# Side-chain substitutions in a minibinder against a CopG family protein

The site considered here, on a CopG family ribbon-helix-helix protein from Rothia nasimurium, mixes nonpolar side chains with threonines and positively charged residues, spread over helices and loops. A binder must cover such a surface without stranding polar groups away from water. All structures and outcomes below are computational predictions, not measurements.

Target sequence: MATKKNPAMRRISFNLKEETQQELERLAKTTRIKKTELIKLMIEKNSHLASELNISARKNGQYTNYTNLFIPSEDYENLSNIANESEDESAKVGTVVRGIIEYSLWKKNFLPIF

Starting binder sequence: NLEEEIKRIAKRIIEKHRLDKEAEEIFFRILRNFKILVGGDKRLQLLLLLDIDSVPKEEIDEYMREIDEKIEKALAKQQ

Structure prediction before any mutation:
């Protein structure tokens, strides 16, 4: 039987607002933690809130800072389900992750404790 | 220097929230146990402090008790 397994990690991509990018870079410099690792921590901490967030796809000109990272396929599937349940039919995994990042930075509550 | 930043932000949290003796003991227990949990990684210690520093004054006591418990549980699992 020929099997085509999902990879263990899935690549996601999205664009960030300039202010979001700058704050992530500031945190990364201060803590010496890579931006992509900070994003993974935010996903781990706050993905359970994602269905309650106002998720919006793209707005003209606001989201210009391209970002990508690899996440576990299990997390990707969970975030994909949230995107599919969104009223914004343009919402994708990247849209959900962007919302999580913005929420995490606004609340300044992004460290998962286990 | 990360060690100096850790000390500075820890001092800021104590002063900003006017932590009493009991709250200070909980706070320092959190820092000590988290340091052990993360193997002395100062980057993660600083991230924890920034997280705590972001918490409003009226929520800080409950938040610290919550994370104190979570850190203790995580340490127990490492054993």
């Amino acid at each position: 039987m020929a099997t085509k397994k999902n990879p263990a990690m899935r690549r996601i991509s999205f664009n960030l607002k300039e202010e979001t990018q700058q704050e992530l870079e500031r945190l990364a410099k201060t803590t010496r933690i890579k931006k992509t690792e900070l994003i993974k921590l935010m996903i781990e901490k706050n993905s359970h809130l994602a269905s309650e967030l106002n998720i919006s796809a793209r707005k003209n000109g606001q989201y210009t800072n391209y970002t990508n990272l690899f996440i576990p396929s299990e997390d990707y599937e969970n975030l994909s389900n949230i995107a599919n349940e969104s009223e914004d039919e343009s919402a994708k995994v990247g849209t959900v992750v962007r919302g999580i990042i913005e929420y995490s930075l606004w609340k300044k509550n992004f460290l998962p404790i286990f | 220097n990360l060690e100096e930043e850790i000390k500075r932000i820890a001092k800021r949290i104590i002063e900003k929230h006017r932590l009493d003796k009991e709250a200070e003991e909980i706070f320092f227990r959190i820092l000590r146990n988290f340091k052990i949990l993360v193997g002395g990684d100062k980057r993660l210690q600083l991230l924890l402090l920034l997280d705590i520093d972001s918490v409003p004054k009226e929520e800080i006591d409950e938040y610290m008790r919550e994370i104190d418990e979570k850190i203790e549980k995580a340490l127990a699992k490492q054993q």

The starting design, a helical minibinder of 79 residues, has no reliably predicted position on the target. It serves as the first running best.

## Leu47 to Phe

Introduced into the running best, Leu47 to Phe produces a predicted loss in binding. The substitution puts an aromatic ring on binder helix 3, but neither design docks convincingly, so contacts cannot explain the loss.

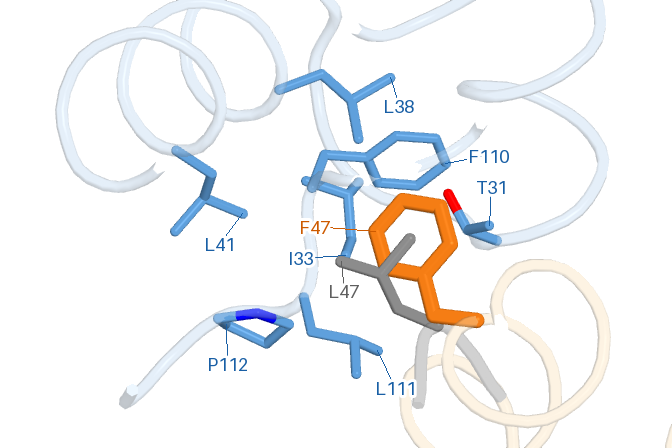
Leu47 to Phe near target Leu38, Phe110 and Leu111, with the old side chain gray, the new one orange and target residues blue. Dashes in these pictures mark polar contacts in a single prediction; some don't hold up in repeat predictions, and the text doesn't count them.

## Arg43 to Glu

Arg43 to Glu is predicted to make a worse binder. It reverses a charge on helix 3, and the binder's placement remains too uncertain to assign a cause.

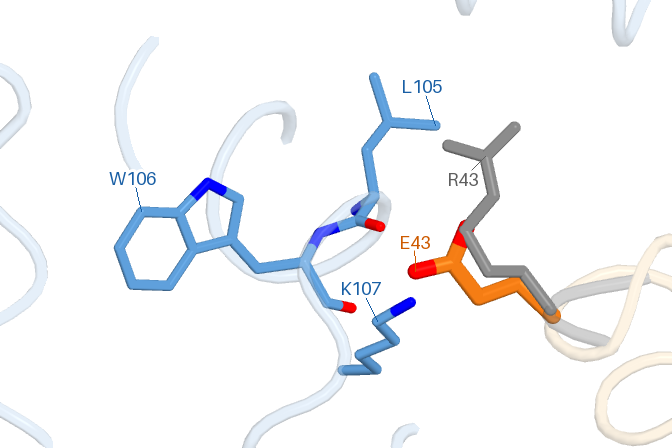
Arg43 to Glu near target Leu105, Trp106 and Lys107, with the old binder overlaid on the new pose.

## Ser54 to Tyr

For Ser54 to Tyr, predicted binding is lower. A bulky phenol replaces a small side chain on helix 3, again without dependable contacts to interpret. The starting design remains the running best.

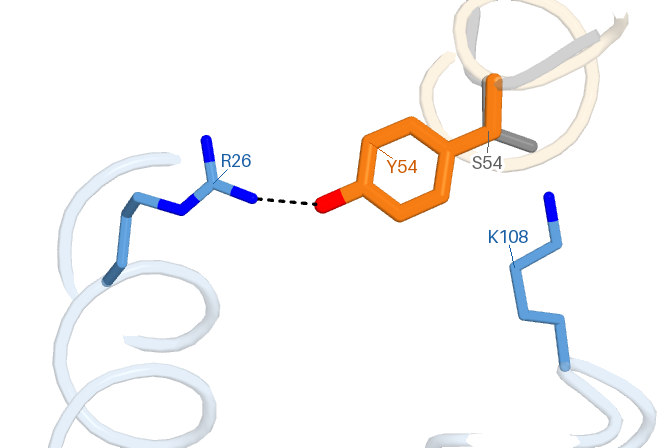
Ser54 to Tyr near target Arg26 and Lys108, with the old binder overlaid on the new pose.

## Asp51 to Gln

In the Asp51 to Gln variant, modelled binding is stronger than in the running best. The binder now takes a defined position, in which Gln51 on helix 3 rests against target Asn109 and hydrogen-bonds to the target backbone at Phe110 and Leu111. A neutral amide is probably easier to bury here than a carboxylate, and it can also donate hydrogen bonds. Gln51 is carried forward.

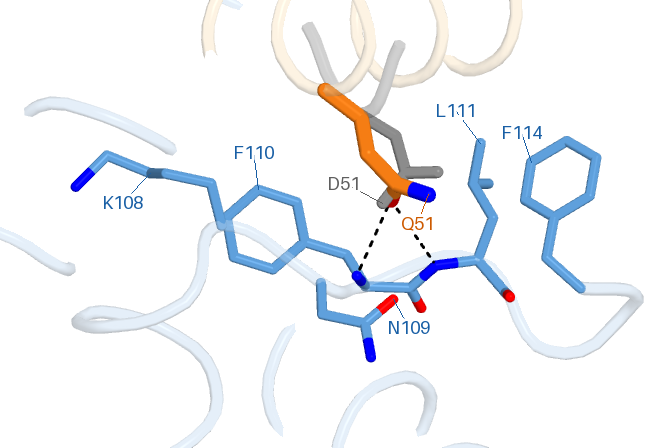
Asp51 to Gln beside target Asn109, Phe110 and Leu111.

## Leu50 to Val

Our model estimates that Leu50 to Val leaves binding about the same. On helix 3, leucine only grazes target Leu27, Thr30 and Thr31. Valine settles against Leu27, and binder Leu47 gains contact with target Leu38. Either aliphatic side chain seems adequate, and Leu50 stays.

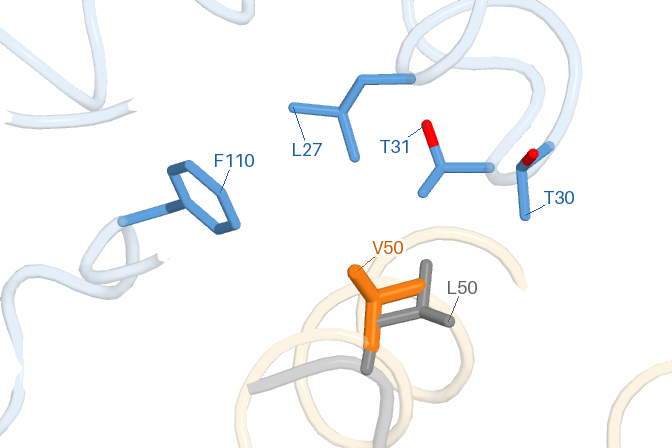
Leu50 to Val beside target Leu27, Thr30 and Thr31.

## Leu2 to Ala

Introduced into the running best, Leu2 to Ala produces no net change in computed binding. Shortening this helix 1 residue removes its contact with target Arg32. Elsewhere, binder Leu47 reaches target Leu38, while binder Gln51 meets target Lys108 but loses its hydrogen bond to the Leu111 backbone. These shifts may offset one another, and the substitution is not kept.

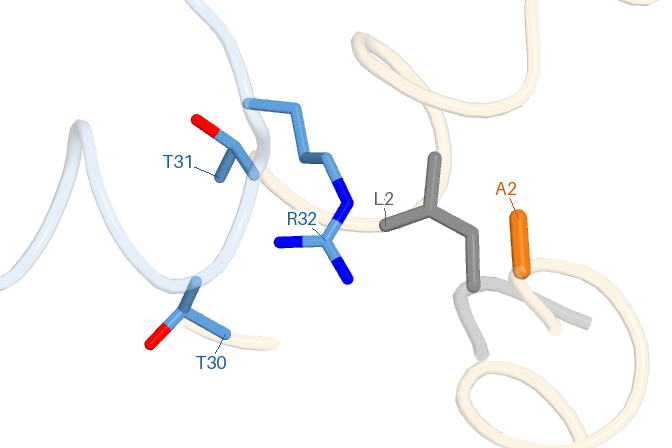
Leu2 to Ala near target Thr30, Thr31 and Arg32.

## Leu47 to Asn

Leu47 to Asn is expected to give a far worse binder. Leucine lies against target Leu27, Phe110 and Leu111, whereas the asparagine variant has no reliable placement. A polar amide among these nonpolar side chains would probably shed water with little compensation.

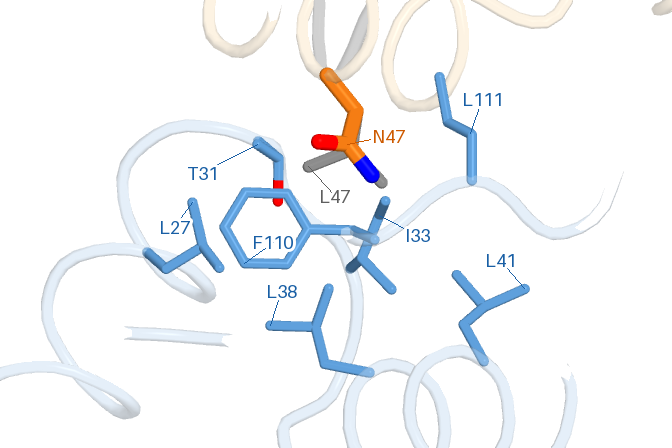
Leu47 to Asn overlaid on the earlier pose, near target Leu27, Phe110 and Leu111.

## Leu48 to Gly

For Leu48 to Gly, predicted binding is much lower. Binder Leu48 contacts target Leu111 and Phe114, and without its side chain the docking becomes uncertain. Glycine removes nonpolar surface and may also loosen helix 3, effects that this variant cannot separate.

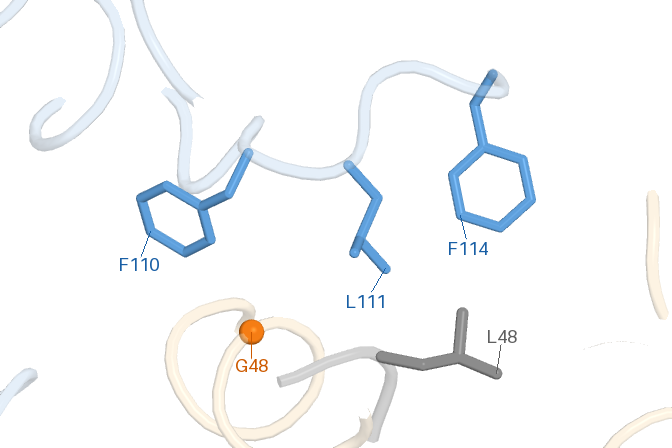
Leu48 to Gly overlaid on the earlier pose, near target Phe110, Leu111 and Phe114.

## Gln51 to Asn

In the Gln51 to Asn variant, the modelled association is far stronger than in the running best. Glutamine's contact with target Asn109 and its backbone hydrogen bonds give way to packing against target Lys108 and Phe110. Binder Leu37, Leu44 and Leu47 also gain contacts with target Ile113, Pro112 and Leu38, respectively.

An amide shorter by one methylene may let the surrounding nonpolar surfaces fit together better, outweighing the lost hydrogen bonds. Asn51 is carried forward.

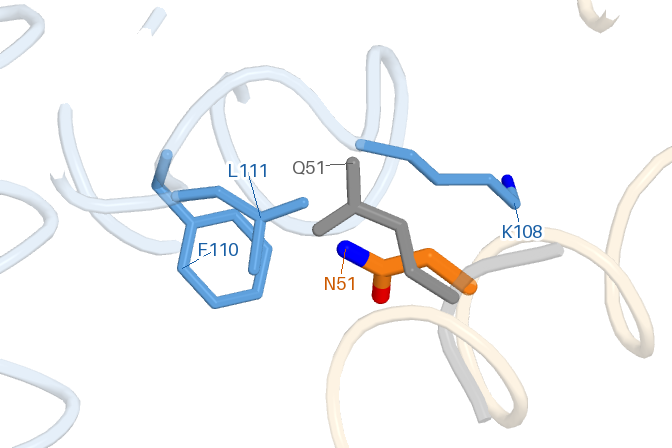
Gln51 to Asn near target Lys108, Phe110 and Leu111, with the old binder overlaid on the new pose.

## Ser54 to Asp

Our model estimates that Ser54 to Asp greatly diminishes binding. Serine only brushes target Lys108, yet with aspartate the complex is no longer well defined. That light contact does not explain the loss. The position may tolerate little beyond a small neutral group, even with a positive charge nearby.

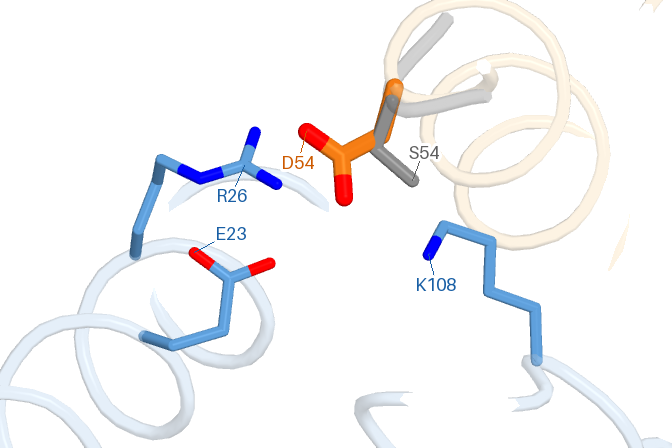
Ser54 to Asp overlaid on the earlier pose, near target Glu23, Arg26 and Lys108.

## Leu47 to Tyr

Introduced into the running best, Leu47 to Tyr produces a large predicted loss in binding. Leucine now nestles among target Thr31, Ile33, Leu38, Phe110 and Leu111, and tyrosine leaves no trustworthy arrangement. Together with the phenylalanine and asparagine variants, this suggests a pocket that selects for both nonpolar character and leucine's size.

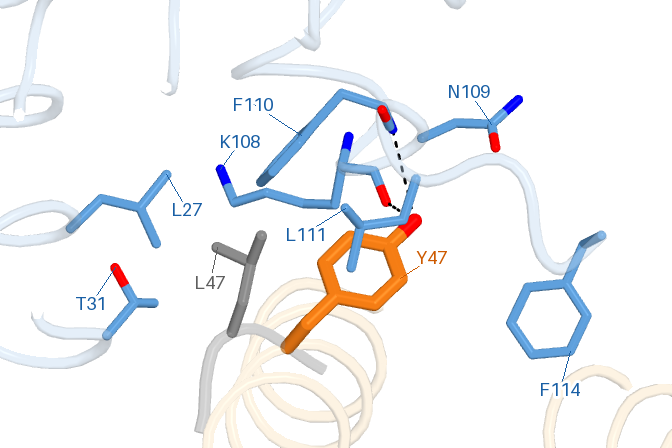
Leu47 to Tyr near target Leu27, Thr31, Phe110 and Leu111.

## Lys70 to Ile

Lys70 to Ile is predicted to yield a much poorer binder. Lysine on helix 4 lies against target Phe114, while the isoleucine variant cannot be placed with confidence. Lysine's long, flexible chain may reach the ring in a way that a shorter, branched one cannot.

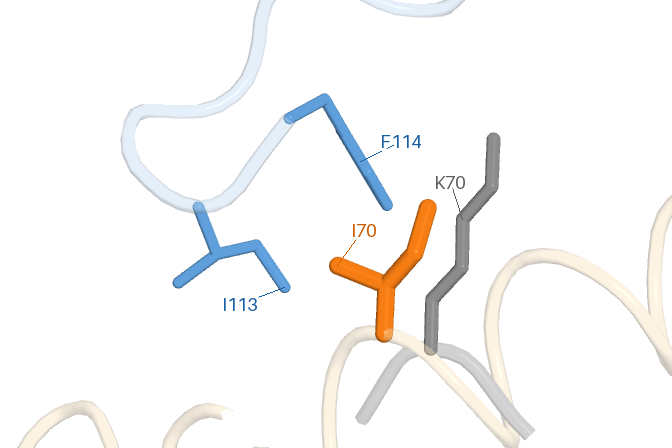
Lys70 to Ile near target Ile113 and Phe114.

## Leu2 to Glu

For Leu2 to Glu, computed binding is steady. Leucine leans on target Arg32, whereas glutamate makes only glancing contact despite its complementary charge. As with alanine, giving up leucine's packing appears to cost little. The running best is unchanged.

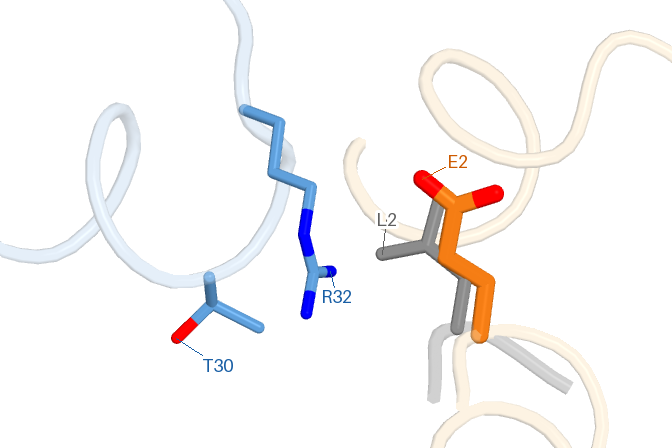
Leu2 to Glu near target Thr30 and Arg32.

## Arg43 to Phe

In the Arg43 to Phe variant, predicted binding is far weaker than in the running best. Arginine runs along target Thr31, Arg32 and Ile33, and its replacement leaves the docking unresolved. Since glutamate also fared worse in the starting design, arginine's reach or its guanidinium group may matter here.

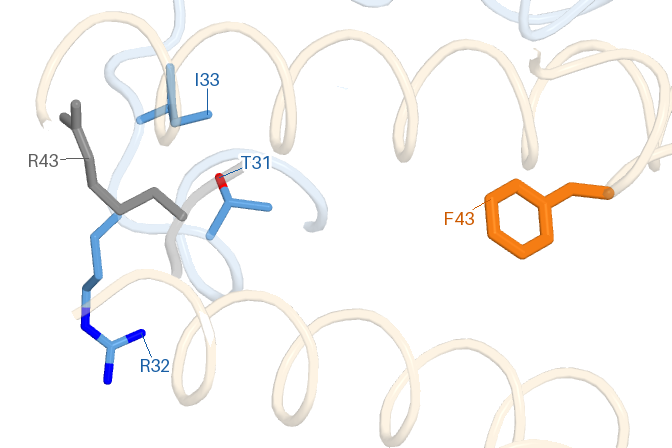
Arg43 to Phe overlaid on the earlier pose, near target Thr31, Arg32 and Ile33.

## Ser54 to Tyr in the Asn51 background

Our model estimates that Ser54 to Tyr sharply diminishes binding in this background. Serine sits at the fringe of target Lys108, and with tyrosine the binder loses its defined position. The result fits the inferred preference for a small neutral residue, although the contacts establish no specific clash.

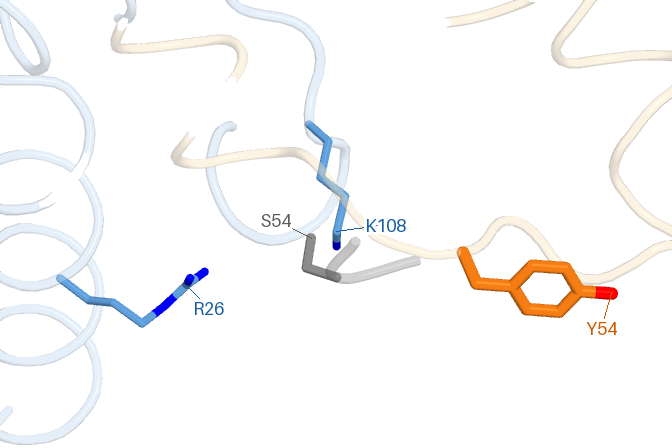
Ser54 to Tyr overlaid on the earlier pose, near target Arg26 and Lys108.

## Leu2 to Met

Introduced into the running best, Leu2 to Met produces a predicted gain in binding. Methionine preserves the packing against target Arg32, and binder Glu5 now forms a salt bridge with that arginine. The flexible, unbranched side chain may support Arg32 in an orientation suited to this pairing, which appears with neither alanine nor glutamate. Met2 is carried forward.

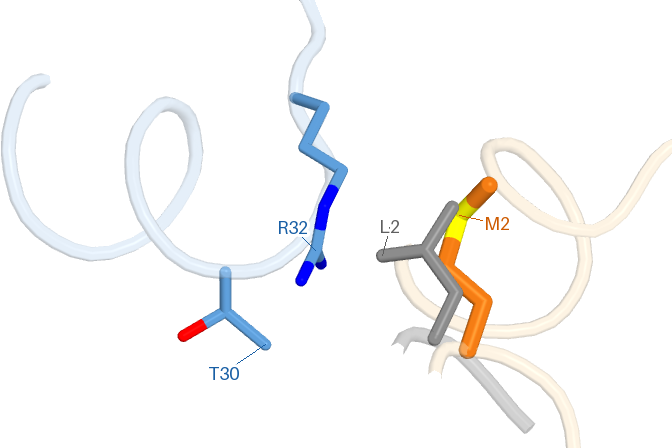
Leu2 to Met near target Thr30 and Arg32.

## Asn51 to Ser

Asn51 to Ser is expected to make a worse binder. Serine keeps the contact with target Phe110 but not with Lys108. Binder Ser54 picks up that lysine, while binder Phe34 loses target Leu111. Serine may be too small to maintain the fit that asparagine allows, and Asn51 stays.

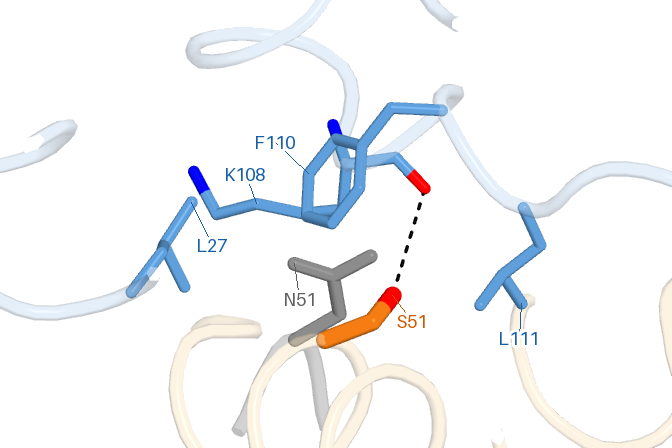
Asn51 to Ser near target Lys108, Phe110 and Leu111.

## The design with Leu2 to Met and Asp51 to Asn

The overall best design carries Leu2 to Met and Asp51 to Asn, the latter reached through glutamine. It is predicted to bind far better than the starting design, with a confidently modelled interface.

Final binder sequence: NMEEEIKRIAKRIIEKHRLDKEAEEIFFRILRNFKILVGGDKRLQLLLLLNIDSVPKEEIDEYMREIDEKIEKALAKQQ

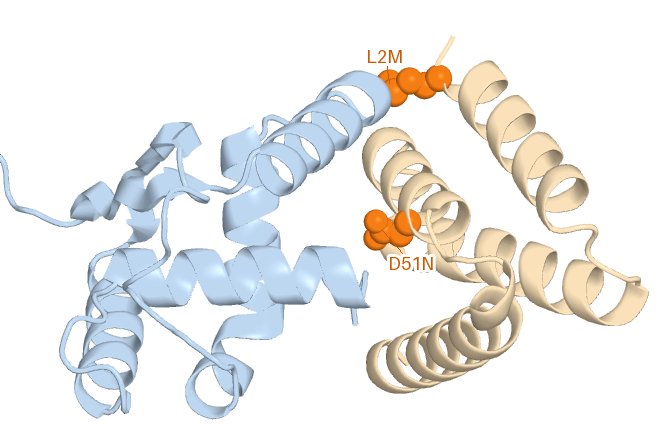
The final complex, with the target pale blue, the binder pale orange and the substituted Met2 and Asn51 side chains as orange spheres.

## What this target wants from a binder

The predictions favor a leucine-rich face on binder helix 3. At its center, Leu47 fits among target Leu27, Thr31, Leu38, Phe110 and Leu111, and binder Leu48 adds packing against Leu111. Binder Leu44, Leu46 and Leu50 extend this face, with valine tolerated at position 50. Beside it, position 51 does best with a compact neutral amide against target Lys108 and Phe110.

Around this core, long flexible side chains are favored: binder Arg43 against target Thr31 and Ile33, binder Lys70 against target Phe114, and binder Met2 against target Arg32, which pairs with binder Glu5. Other contacts are untested by substitution. Binder Phe34 and Leu37 meet target Leu111 and Ile113, respectively, binder Ile67 and Ile71 meet target Phe114, and binder Tyr63 hydrogen-bonds to the backbone of target Lys108.

On the binder, the predictions disfavor aromatic or polar replacements for Leu47, glycine at 48, aspartate or serine at 51, and aspartate or tyrosine in place of the small Ser54. They also disfavor reversing the charge of Arg43, or exchanging Arg43 for phenylalanine or Lys70 for isoleucine, so even beside a nonpolar patch, added hydrophobicity does not appear to make up for fit.